# A nanobody against a Serratia fimbrial protein

The surface this nanobody covers on the Serratia fimbrial protein is a winding stretch of loops and short helical turns, together with parts of the neighboring strands. It offers a mixture of nonpolar side chains, exposed backbone and a lysine. All structures here are modeled, so every effect on binding is a prediction and not a measurement.

Target sequence: MTPTSTTSCTINGGRQMNVDFGPITQDNFTTTVNSAMIKQSQHIDYHCEGSNASQDIAVRLVGNASGFSSEAIKTSNENIGIAMVYKGKIVKPNEMFNSKIVNGIGSDTLIFVPIKRAFL

Starting nanobody: QVQLQESGGGLVQAGGSLRLSCAASGTTVSINIMGWYRQAPGKERELVAGIRSDGYTLYADSVKSRFTISRDNAKNTVYLQMNSLKPEDTAVYYCAADKSVYSPLDYWGQGTQVTVSS

Residues are numbered sequentially along each chain, not by an antibody scheme. At the start, the binder's CDR1 and CDR2 gather around target M37, and its framework meets target I24 and T25. CDR3 runs past target K39 and reaches the strand residues V85, I111 and V113. Each round mutates the template, meaning the best design so far, and is compared with it.

## Round 1: G50→Y and D98→E

With G50→Y and D98→E on the binder, predicted binding falls far below the template's. In the template, CDR2's G50 only grazes target M37, and CDR3's D98 forms a salt bridge with target K39. The variant cannot be placed reliably on the target, so its contacts are unknown. Tyrosine may be too bulky, or the longer glutamate may misplace its charge, but the two effects cannot be separated. Neither mutation is kept.

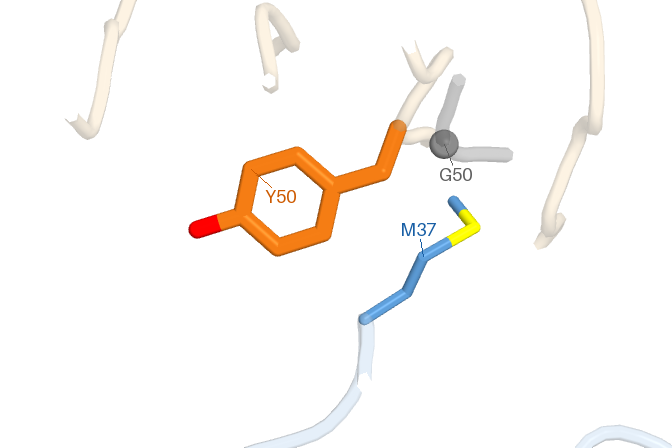
G50→Y near target M37, with the old side chain in gray, the new one in orange and target residues in blue. Here and below, any dashes link polar atoms that lie close in one sampled model; some don't hold up in repeat predictions, and the text doesn't count them.

## Round 2: Y56→H

On this prediction, Y56→H would make binding about the same. In CDR2, Y56 rests against target M37, which the smaller histidine hardly reaches. Binder Y102 also loses its hydrogen bond to the backbone of target N34. Neither contact appears essential, and the template stays as it is.

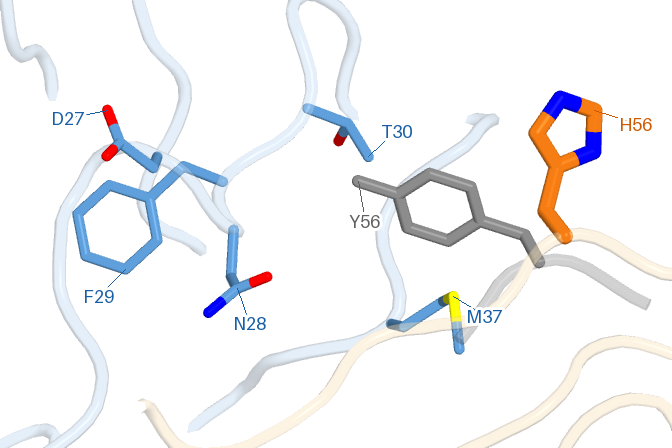
Y56→H with target D27, N28, F29, T30 and M37.

## Round 3: G50→L

The binder carrying G50→L is predicted to outperform the template. Glycine has no side chain to offer target M37, whereas leucine settles against it. Methionine is flexible and largely nonpolar, so the likely benefit is filling space beside it with a compatible hydrocarbon surface. This variant becomes the template.

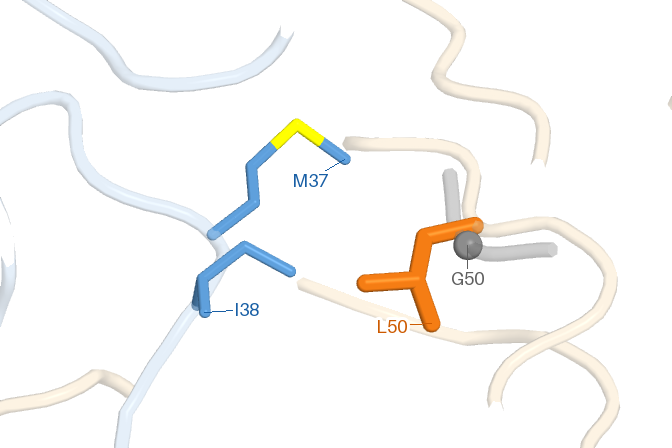
G50→L beside target M37 and I38.

## Round 4: L58→I and D98→L

L58→I and D98→L together raise predicted binding. In the current template, CDR2's L58 touches target N28 and I38; isoleucine, which branches closer to the backbone, keeps those contacts and also reaches M37. At binder position 98, leucine gives up the salt bridge and lies against target K39, whose long hydrocarbon stem can accept a nonpolar neighbor. Either mutation could account for the gain, and both are carried forward.

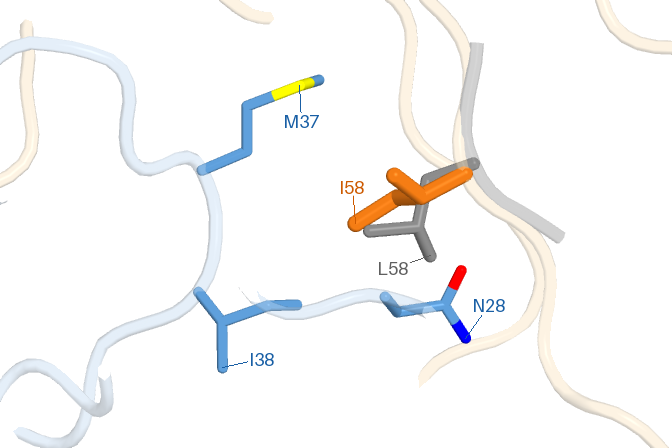
L58→I with target N28, M37 and I38.

## Round 5: I33→L, L50→K and Y102→K

Combining I33→L, L50→K and Y102→K would make binding much weaker, according to the model, which finds no dependable arrangement for the complex. In the template, CDR1's I33 and CDR2's L50 both lean on target M37. CDR3's Y102 spreads across target V33, N34, V85, G88 and I90, and hydrogen-bonds to the N34 backbone. Placing lysines against these largely nonpolar patches is plausibly costly, although no single mutation can be blamed. All are discarded.

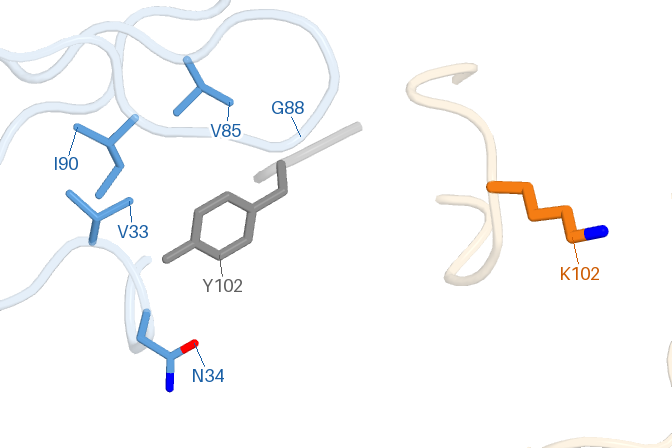
Y102→K, with the variant laid onto the earlier design's pose, near target V33, N34, V85, G88 and I90.

## Round 6: Y56→R

The binder carrying Y56→R roughly matches the template in predicted binding. Arginine lies against target M37 as tyrosine does, perhaps using its hydrocarbon stem. Taken with the histidine result, this suggests that position 56 tolerates quite different chemistry. The template retains Y56.

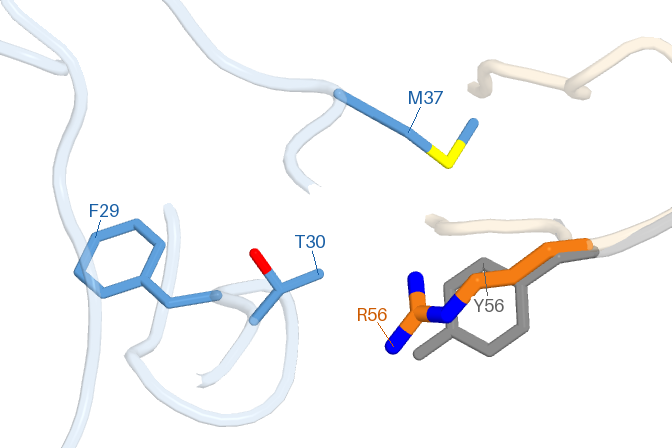
Y56→R with target F29, T30 and M37.

## Round 7: Y56→T and P104→F

With Y56→T and P104→F, predicted binding goes down. The short threonine makes only faint contact with target M37. In CDR3, phenylalanine touches the same target strand residues as proline, T109 and I111. Since histidine also loosens the M37 contact without a clear penalty, suspicion falls on losing proline's restraint on the loop, but that remains an inference. The pair is not kept.

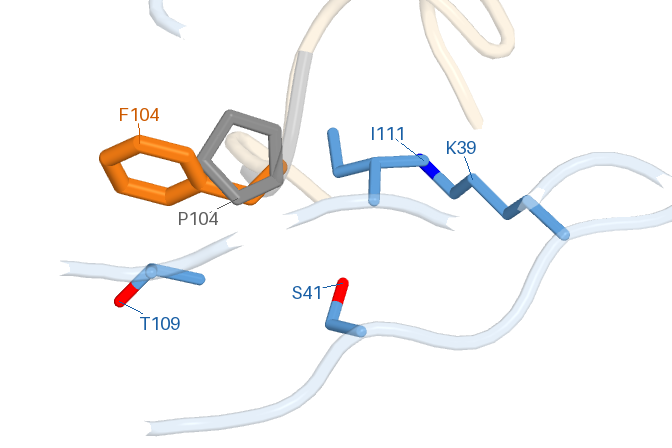
P104→F with target K39, S41, T109 and I111.

## Round 8: L50→T and P104→V

On this prediction, L50→T and P104→V would weaken binding. Threonine scarcely reaches target M37, giving up the contact that leucine introduced in round 3. Valine preserves proline's contacts with target T109 and I111 but lacks its backbone-constraining ring. Both are plausible costs, and the template is unchanged.

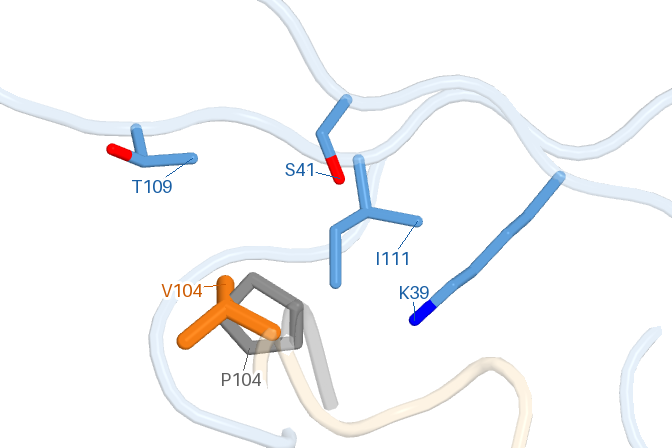
P104→V with target K39, S41, T109 and I111.

## Round 9: R52→Q and Y59→W

The binder carrying R52→Q and Y59→W is expected to underperform the template by a wide margin. CDR2's R52 touches target M37 and hydrogen-bonds to the backbone of target S35; the shorter glutamine keeps the former contact but loses the bond. Binder position 59 bonds to target N28 through its own backbone, and tryptophan preserves this. The missing S35 bond is the visible change, though tryptophan's bulk could also matter. Both mutations are dropped.

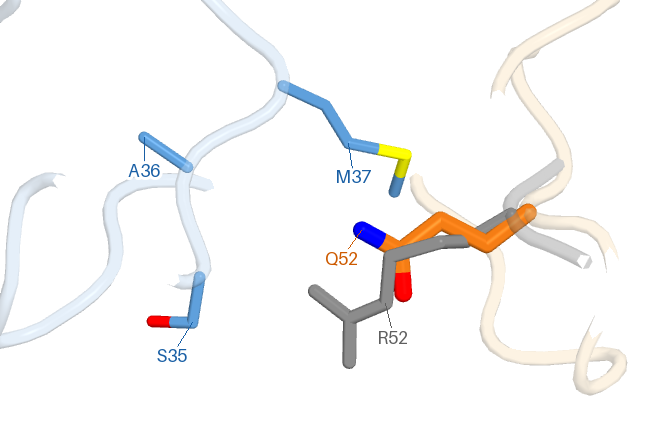
R52→Q beside target S35, A36 and M37.

## Round 10: Y59→N and S100→Q

Y59→N and S100→Q send predicted binding sharply down. Yet binder position 59 retains its backbone hydrogen bond to target N28, and position 100 in CDR3 retains its own to target K39. These contacts do not explain the result. The original side chains may help shape the binder's loops, and the template keeps them.

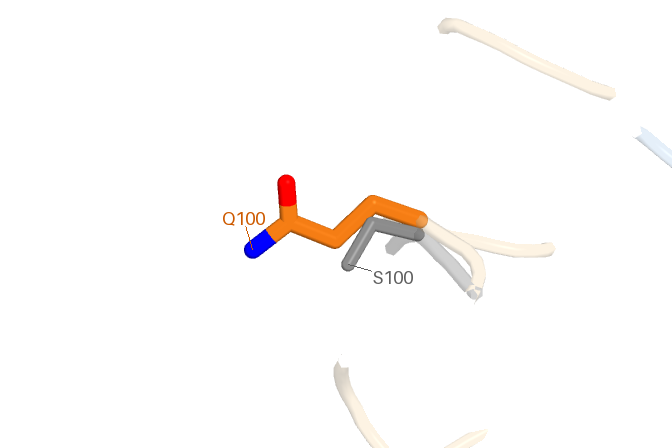
S100→Q, with no target residue close enough to be drawn.

## Round 11: I33→V, L98→D and S103→D

In the model, I33→V, L98→D and S103→D would make binding stronger. The smaller valine at binder position 33 still meets target M37. Restoring D98 recovers the salt bridge to target K39 while maintaining close contact with that side chain. D103 keeps serine's backbone hydrogen bond to K39 and adds negative charge in its vicinity.

Elsewhere in CDR3, P104 gains a backbone hydrogen bond to target S41, while V101 loses its close contacts with target A36, M37 and K39. Better charge pairing and a resettled loop could both contribute, so credit belongs to the combination. It becomes the template.

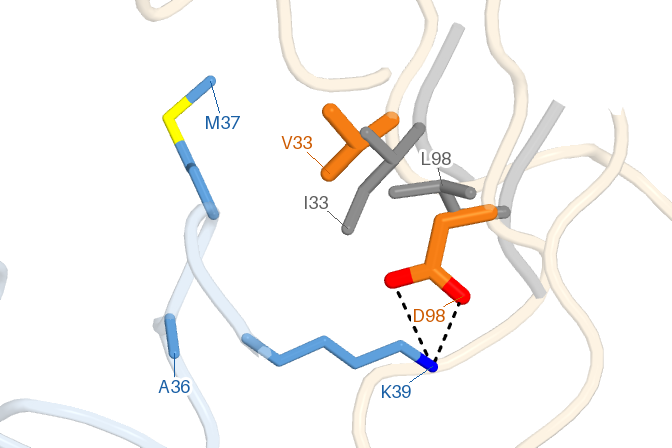
I33→V and L98→D with target A36, M37 and K39.

## Round 12: D106→W

The binder carrying D106→W falls short of the template in predicted binding. In CDR3, D106 forms a salt bridge with target K39, which tryptophan replaces with nonpolar contact. Binder V101 gains a backbone hydrogen bond to K39 but pulls away from target V33 and V113. Binder D98 also fits less closely against K39. The large ring may be disturbing the loop, and the mutation is not kept.

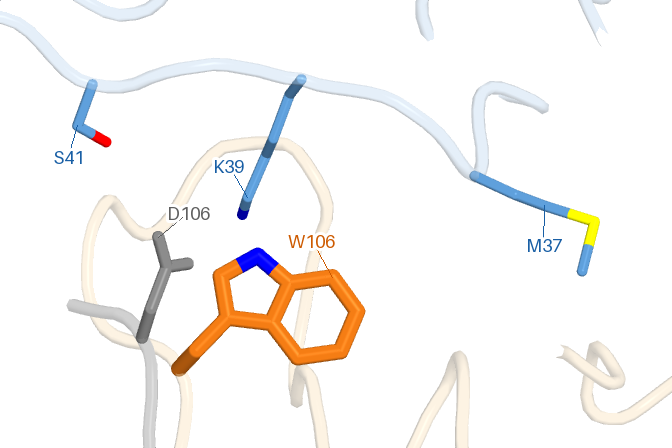
D106→W with target M37, K39 and S41.

## Round 13: I51→M, S100→Q and V101→Q

With I51→M, S100→Q and V101→Q, predicted binding drops steeply, and no trustworthy complex emerges. In the template, CDR2's I51 only brushes target M37, S100 bonds through its backbone to target K39, and V101 sits against target V33, N34 and V113. Polar glutamine may suit that valine-rich patch poorly. S100→Q also features in the large loss of round 10, but is not isolated in either case. The template stands.

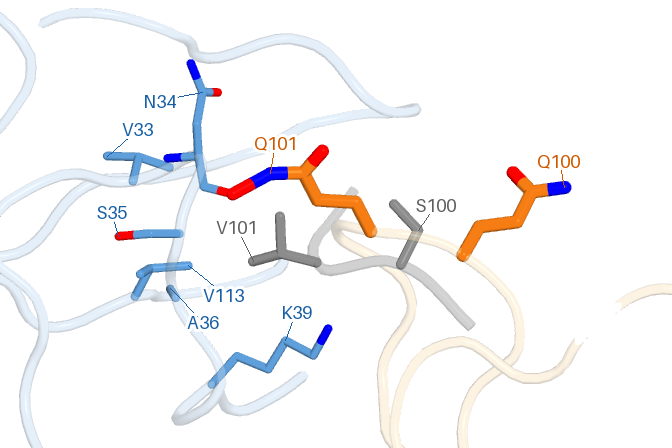
V101→Q and S100→Q with target V33, N34, S35, A36, K39 and V113.

## Round 14: D106→I

On this prediction, D106→I would strengthen binding. Like tryptophan, isoleucine trades the salt bridge for nonpolar contact with target K39, and binder D98 again loses its snug fit there, although its salt bridge remains. Unlike tryptophan, it does not cost binder V101 any contacts. The contrast suggests that the salt bridge at position 106 is dispensable, and that a compact hydrophobic side chain fits the lysine's stem better than a broad ring. This variant becomes the template.

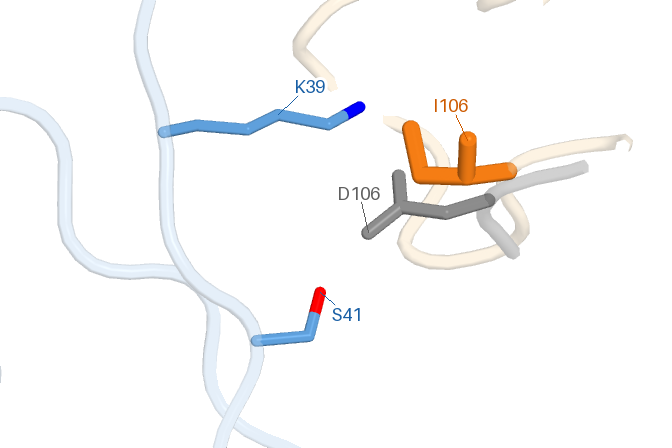
D106→I beside target K39 and S41.

## Round 15: R52→L

The binder carrying R52→L is predicted to do far worse than the template, with no credible placement on the target. Leucine could in principle replace arginine's contact with target M37, but its side chain cannot hydrogen-bond to the S35 backbone. This lone mutation shows that the prediction depends heavily on R52, probably for its reach and hydrogen-bond donors. Arginine stays.

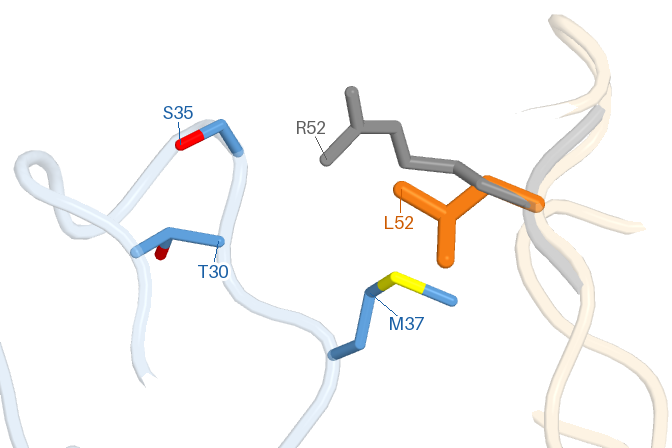
R52→L, with the variant laid onto the earlier design's pose, near target T30, S35 and M37.

## Round 16: R52→E and Y59→R

R52→E and Y59→R leave predicted binding far below the template's, again without a reliable complex. Glutamate reverses the charge at binder position 52 and cannot donate arginine's hydrogen bond to target S35. Y59's backbone bond to target N28 needs no particular side chain in principle, but its fate here is unknown. The result fits the other R52 replacements, although Y59→R may contribute. Neither is kept.

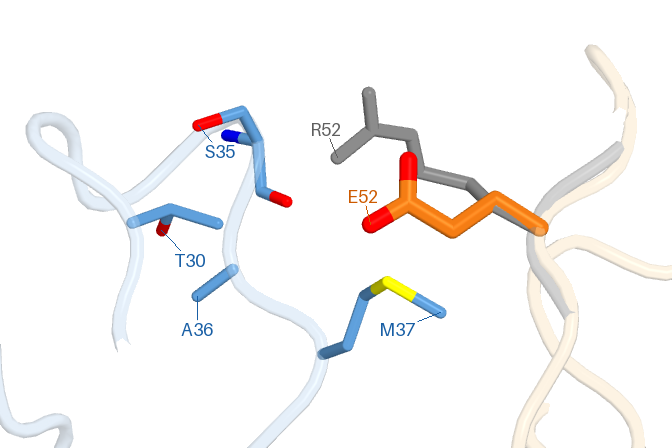
R52→E, with the variant laid onto the earlier design's pose, near target T30, S35, A36 and M37.

## The resulting design

The best design overall comes from round 14. It differs from the start by I33→V, G50→L, L58→I, S103→D and D106→I, with position 98 back at aspartate. Its interface is modeled with confidence, and its predicted binding is far better than the starting nanobody's.

Final nanobody: QVQLQESGGGLVQAGGSLRLSCAASGTTVSINVMGWYRQAPGKERELVALIRSDGYTIYADSVKSRFTISRDNAKNTVYLQMNSLKPEDTAVYYCAADKSVYDPLIYWGQGTQVTVSS

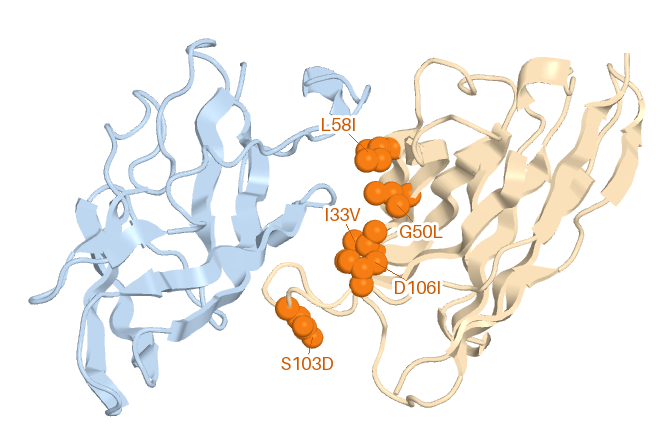
The whole final complex, with the target in pale blue, the binder in pale orange and side chains that differ from the start as orange spheres.

## What this target wants from a binder

The predictions favor a nonpolar rim around target M37, built from binder V33, L50 and I58. Leucine at 50 has the most direct support, while nearby position 56 accepts tyrosine, histidine or arginine. They also strongly favor R52, which links to the backbone of target S35.

Around target K39, the favored arrangement combines a salt bridge from binder D98, backbone hydrogen bonds from S100, V101 and D103, and the compact hydrophobic I106. Binder Y102 covers the patch around target V33 and V85, P104 meets target S41, T109 and I111, and Y59 bonds to target N28.

The clearest things to avoid are replacing R52 and putting tryptophan at 106. The predictions also argue against polar or bulky aromatic residues at 50, glutamine at 101, lysine at 102, and substitutions at Y59, S100 or P104. Those warnings are less certain, because each rests on mutations tested in combination.